# Side-chain recognition between a minibinder and a bacterial globin

A methionine lies among the helices of the target, a globin domain-containing protein from Bacteroidota, where its flexible, sulfur-bearing side chain meets both helix 1 and helix 4 of an 89-residue minibinder. All structures described here are computer models of the two proteins together, and every binding outcome is a prediction drawn from them, not a measurement.

Target sequence: MKPEQIKLVKKTWKILMGINPTIIGDAFYSKLFTDHPAIRKLFPSDMNQQYIKLVDMLTSIIMNLDHLESVSEEIIAMSNRHTGYGVKPAHYEMVRSALLWTLQKGLGAEWSDDIENAWIACYQSLADTMIQNS

Starting binder sequence: SNLSNWSPFKLFLYFFFNYILFGKEFFAKKMKKETEGQPEEILKKFLKLAKSEDKEIRDVMKNGLKLFLLAQGIDFKTEEELDEWIKKQ

Predicted complex (target, then binder):
Amino acid sequence: MKPEQIKLVKKTWKILMGINPTIIGDAFYSKLFTDHPAIRKLFPSDMNQQYIKLVDMLTSIIMNLDHLESVSEEIIAMSNRHTGYGVKPAHYEMVRSALLWTLQKGLGAEWSDDIENAWIACYQSLADTMIQNS
Amino acid sequence: SNLSNWSPFKLFLYFFFNYILFGKEFFAKKMKKETEGQPEEILKKFLKLAKSEDKEIRDVMKNGLKLFLLAQGIDFKTEEELDEWIKKQ
């Protein structure tokens, strides 16, 4: 990710957290369950704690992106032996779609190609950390 | 695969994505089974970094520790409870 993309992700996430974090969590899971109704049965009927934990953990990742990006680069450099494991599990695409939809709806008219590209790059960096360092 | 060989950040992201997708109850079952080979090694990784002097590392790794302990049957209701538990380790 470019430094400007990290700043844009942090700025737009702070805007969304100013709205109401529980509303953001609800939008995310509403989209996820609409697209993938079979997984709803894995979750309790009261989703409030799920929304809170989702938002809290995302906030800790996003607010520390620049530090986590630096550590990830060192880990990748040390691991120099991996080959071509760019295949992403279908589960990462489910989360990606619900996240981007939520951000777009939450930001409304502020949503732009630059914001979308920054969030795609952010999510791709996290997903690559999961795949390439296994 | 042996999760005890994964970096602490990769372990956290894996637990986080599973928590998002499976909810608390099924997350705990799945992760307990996947970590049963070397649970003490995974605990050591999270615990060491949850005590880090770097606040940003500490904040992220405390969340990883919370998710690992949830998979082991320990669900902390407050940050104070987690901090007390960490001190005893």

The methionine is target M57. Each variant makes one change to the template, meaning the best binder so far, beginning with the starting sequence.

1. E56G, in binder helix 4, is predicted to boost binding. The glutamate rests against target N64 and H67, whereas glycine hardly reaches them, and binder V60 also loses N64. The thinner contacts do not explain the gain. This variant becomes the template.

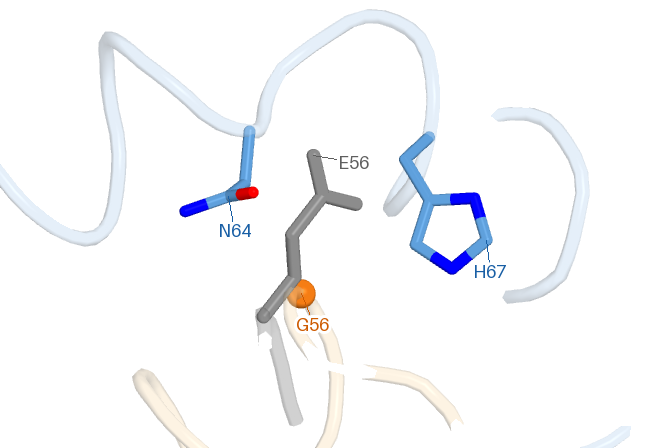
E56G beside target N64 and H67, with the old side chain gray, the new one orange and target residues blue. Dashes in these pictures mark polar contacts in a single prediction; the discussion ignores those that don't recur across predictions.

2. With I20N, in helix 1, computed binding goes down sharply. The isoleucine nestles among target F28, L54 and V95 and has a backbone hydrogen bond to Y29. The asparagine variant cannot be placed reliably, plausibly because an amide gives up water for little return among these nonpolar groups.

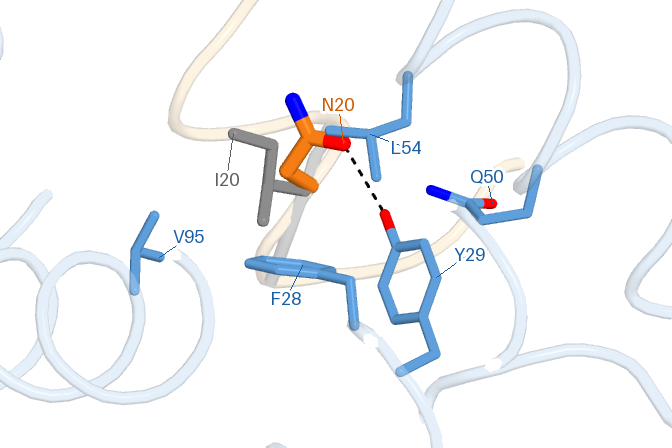
I20N with target F28, Y29, Q50, L54 and V95.

3. N63I, in helix 4, scores below the template. Asparagine lies against target M57 and hydrogen-bonds to S60, while isoleucine keeps only the M57 contact. The missing bond is a likely cause, although other contacts move too: binder L67 leaves M57, and binder K66 approaches the like charge of target K53.

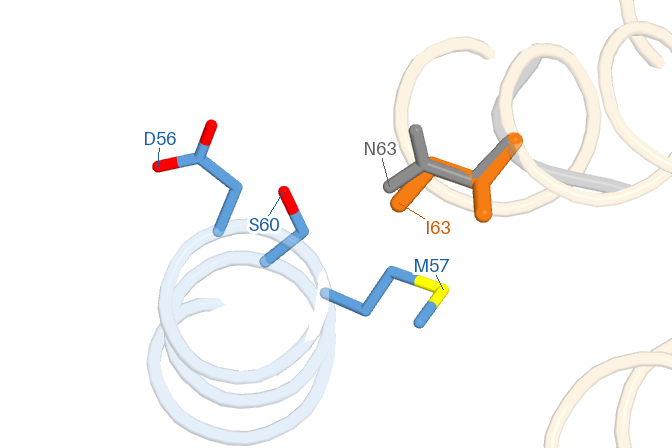
N63I with target D56, M57 and S60.

4. Predicted affinity is far lower for F16Q, in helix 1. The phenylalanine ring spans a hydrophobic patch formed by target L54, M57, L58 and I61. Glutamine yields no dependable model of the complex, which suggests that a polar side chain is a poor substitute on this surface.

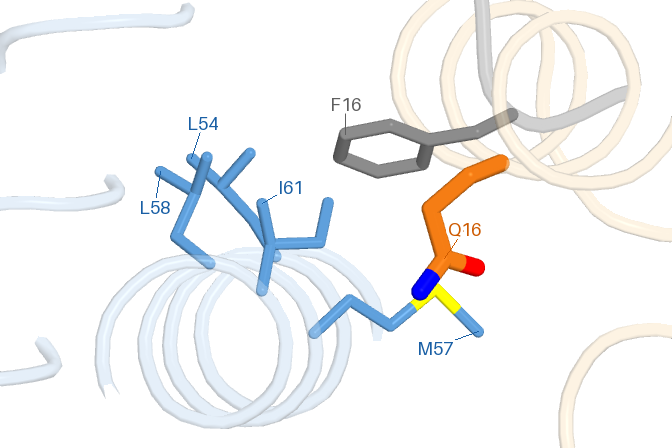
F16Q among target L54, M57, L58 and I61.

5. K10N, in helix 1, is predicted to diminish binding greatly. The lysine only grazes target T129, M130 and Q132, yet the variant has no well-defined placement. Such light contacts do not account for the loss; asparagine's low preference for helices may contribute.

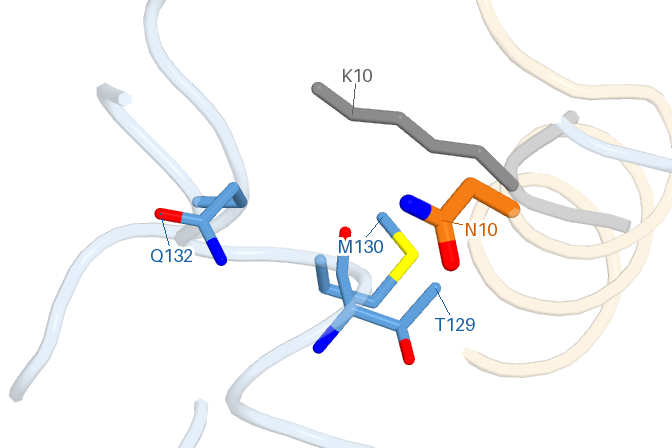
K10N, overlaid on the template's pose, near target T129, M130 and Q132.

6. Computed binding goes down with Y19N, in helix 1. Tyrosine lies along target Q50 and K53 and hydrogen-bonds to Q50. Asparagine retains only a backbone bond to Q50. A new backbone bond between binder G23 and target L42 apparently cannot make up for the ring's coverage of those long side chains.

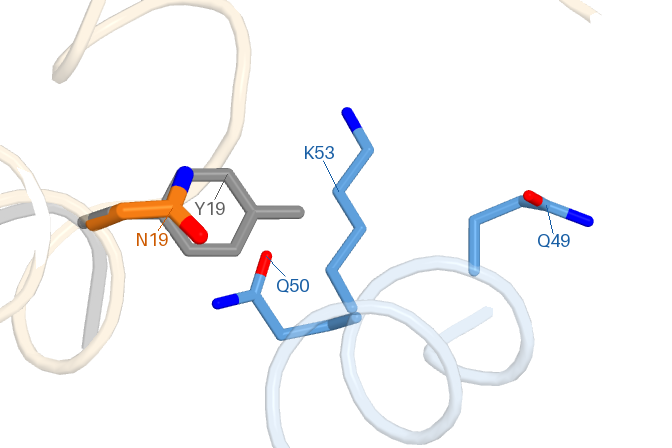
Y19N beside target Q49, Q50 and K53.

7. K66F, in helix 4, scores far above the template. Lysine has no lasting partner, but phenylalanine settles against target K53 and M57. The ring probably helps by covering the methionine and the hydrocarbon stem of K53 while removing a positive charge from their vicinity. Elsewhere, binder F12, K24 and E34 gain contacts with target M57, Q49 and Y85, respectively. The template now carries E56G and K66F.

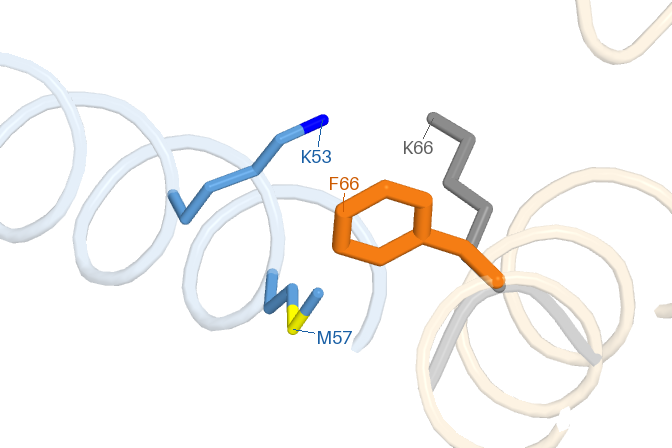
K66F with target K53 and M57.

8. For F16I, predicted affinity is lower. Where phenylalanine reaches target L54, M57, L58 and I61, isoleucine meets only M57, and binder F12 and F66 both lose that methionine. Hydrophobicity alone seems insufficient here, since the shorter, branched side chain lacks the ring's reach.

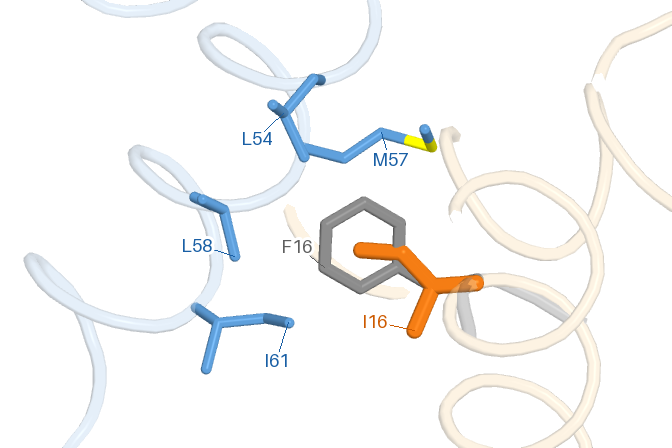
F16I among target L54, M57, L58 and I61.

9. V60H, in helix 4, sends computed binding steeply down. Valine fits against target S60 and L68, while histidine meets I61 and N64 instead. Among other shifts, binder F12 loses target M57 and binder I20 loses target F28. The larger, more polar ring may disturb the seating of helix 1 as well as its own surroundings.

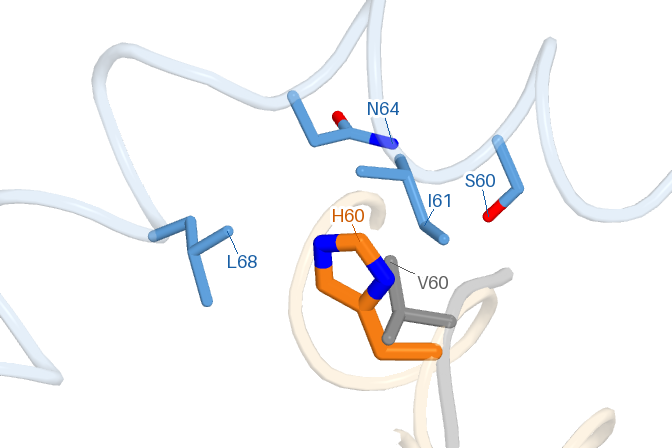
V60H with target S60, I61, N64 and L68.

10. K10F scores far below the template. Lysine skims target N80, T129 and M130. Phenylalanine presses on T129, but the binder shifts position and its L13 loses that same threonine. With both asparagine and phenylalanine faring badly, this position may need lysine's flexibility or charge.

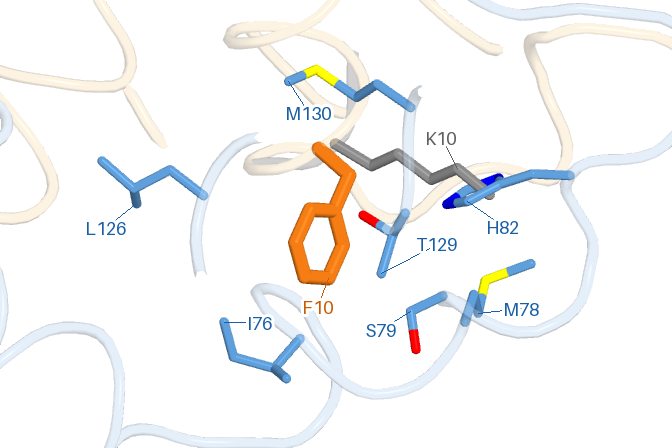
K10F near target I76, M78, S79, H82, L126, T129 and M130.

11. Predicted affinity is much lower with N63A. Alanine cannot form asparagine's hydrogen bond to target S60 and scarcely reaches M57, which binder F12 also loses. Giving up both the polar link and the close fit may explain a larger drop than isoleucine causes, although the templates differ.

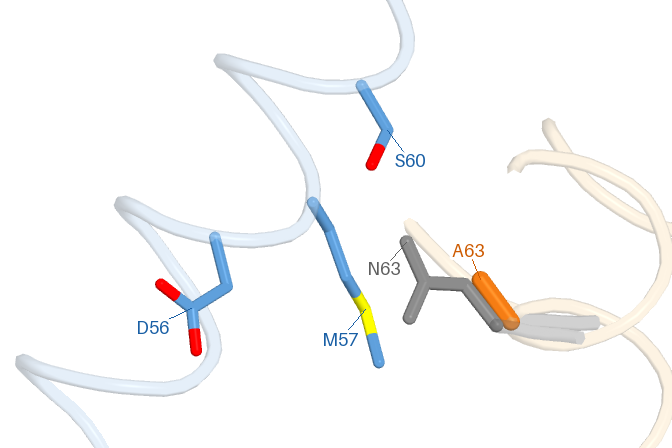
N63A with target D56, M57 and S60.

12. S7Y, in the loop before helix 1, leaves computed binding about the same. Serine brushes target I75 and I76, and tyrosine merely brushes S79, while binder L3 loses target Y85. The ring apparently finds no surface to cover at this edge. The template keeps serine.

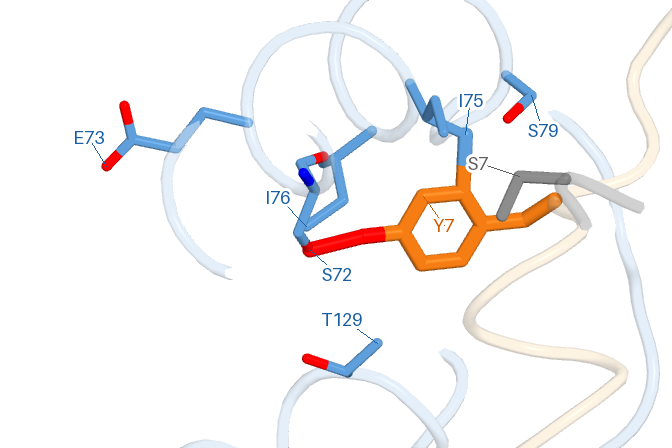
S7Y near target S72, E73, I75, I76, S79 and T129.

13. K24T, in helix 2, scores roughly level with the template. Lysine's hydrogen bond to target Q49 gives way to a faint contact with Q50. That bond may be worth little, or gains elsewhere, including a backbone bond from binder N5 to target N80, may offset it. The change is not kept.

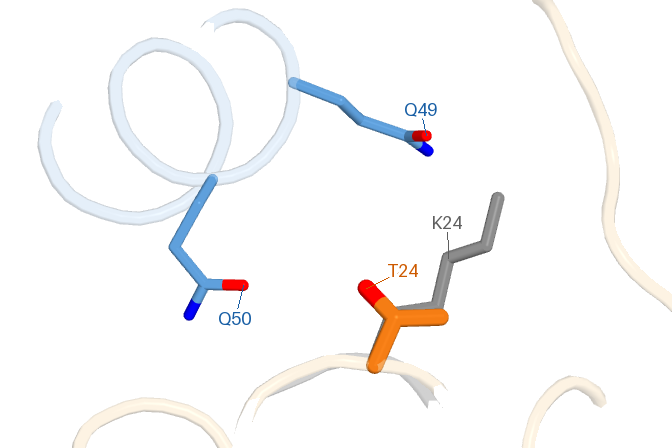
K24T beside target Q49 and Q50.

14. L21D, in helix 1, is predicted to diminish binding severely. Leucine sits against target H91 and V95, and with aspartate no trustworthy arrangement emerges. Burying a short, charged side chain where leucine supplies nonpolar surface is probably too costly.

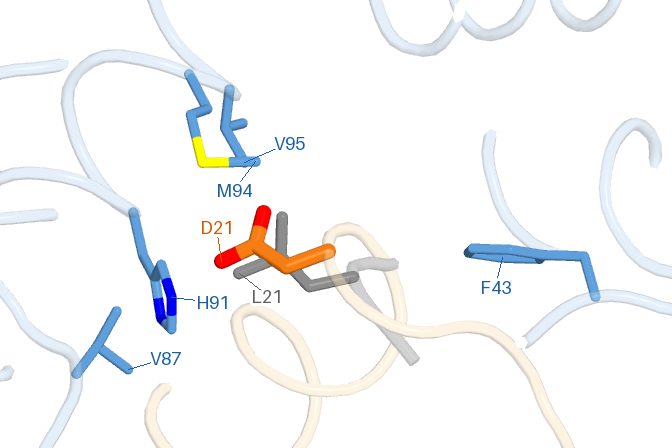
L21D, overlaid on the template's pose, with target F43, V87, H91, M94 and V95.

15. Computed binding goes up with F22Q, in the loop after helix 1. Both side chains lean on target L42, but with glutamine, binder G23 forms a backbone-to-backbone hydrogen bond with L42 and binder I20 gains target V95. Better seating of the loop may outweigh the contacts that binder L3, W6 and E34 lose with target Y85. F22Q joins E56G and K66F in the template.

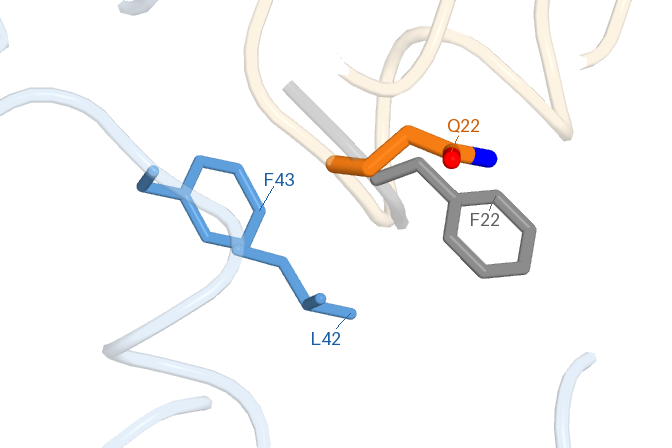
F22Q beside target L42 and F43.

16. F12I, in helix 1, has lower predicted affinity. Phenylalanine reaches target I61, whereas isoleucine holds no consistent contact. Although binder F17 picks up target V87, the shorter side chain seems unable to bridge the gap that the ring fills.

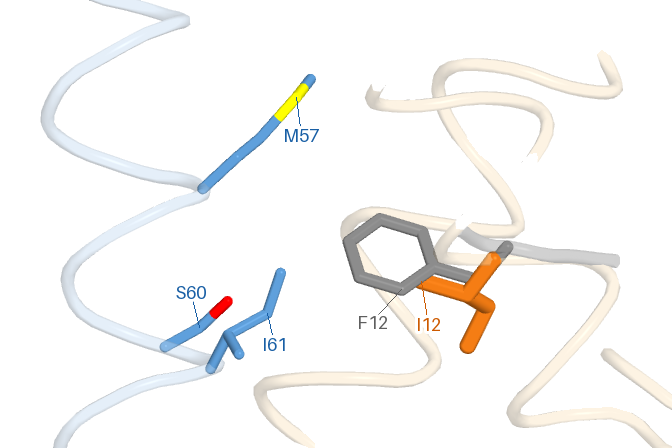
F12I with target M57, S60 and I61.

17. With F16N, computed binding goes far down. Asparagine keeps target M57 and I61 but gives up L54 and L58, and nearby binder F17 and Y19 lose their packing against target Y123 and Q50, respectively. Taken with glutamine and isoleucine, this suggests that position 16 depends on both size and nonpolar character.

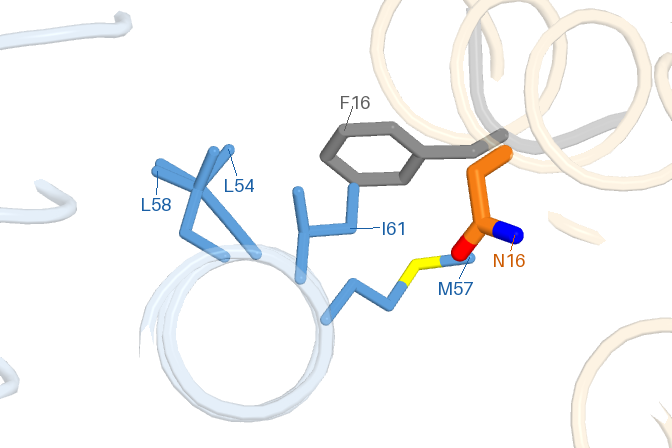
F16N among target L54, M57, L58 and I61.

18. N63Y scores below the template. Tyrosine spreads over target D56, M57 and S60 but lacks asparagine's hydrogen bond to S60, and binder I20 loses target F28. Every replacement tried here forfeits that bond, so a well-placed amide appears to matter more than added surface.

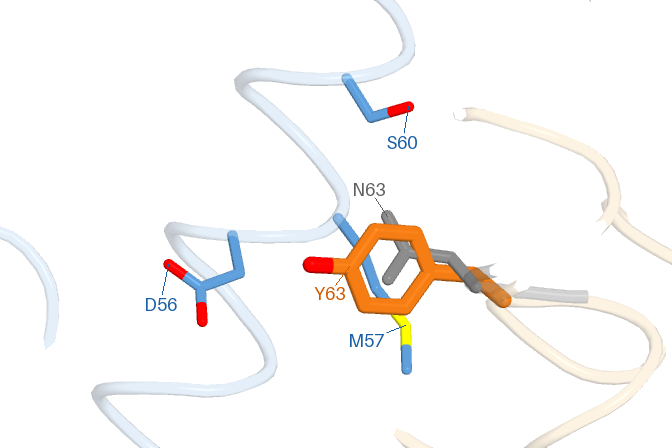
N63Y with target D56, M57 and S60.

The best design overall is variant 15, which combines E56G, K66F and F22Q and has a far higher predicted affinity than the starting binder.

Final binder sequence: SNLSNWSPFKLFLYFFFNYILQGKEFFAKKMKKETEGQPEEILKKFLKLAKSEDKGIRDVMKNGLFLFLLAQGIDFKTEEELDEWIKKQ

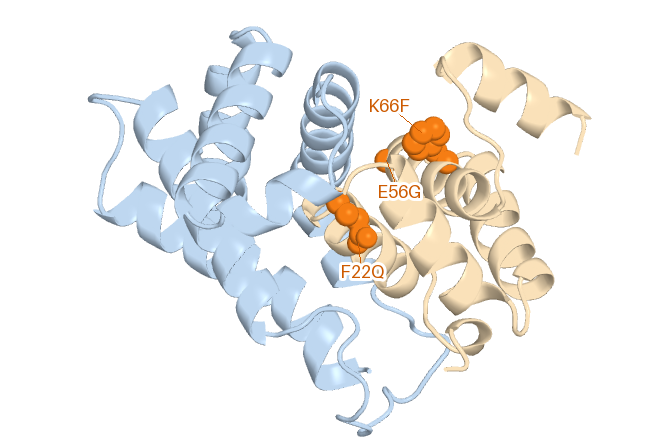
The final complex, with the target pale blue, the binder pale orange and side chains that differ from the start as orange spheres.

The predictions favor a binder whose helix 1 presents a broad hydrophobic face. Phenylalanine is preferred at binder position 16, over target L54, M57, L58 and I61, and at position 12, against I61. Binder I20 and L21 supply aliphatic bulk around target V95, and binder Y19 covers target Q50 and K53. Binder L13, Y14 and F17 extend this face to target M130, though no variant tests them. Lysine is preferred at position 10, for reasons the contacts leave unclear, and glutamine suits loop position 22.

On helix 4, the models favor phenylalanine at 66 against target K53 and M57, asparagine at 63 bonded to target S60, a compact valine at 60, and glycine over glutamate at 56. The changes tried at binder positions 7 and 24 make little difference. The predictions argue against polar or charged side chains at 16, 20 and 21, trading the rings at 12, 16 and 19 for shorter groups, a bulky polar ring at 60, and any replacement at 63 that sacrifices its hydrogen bond.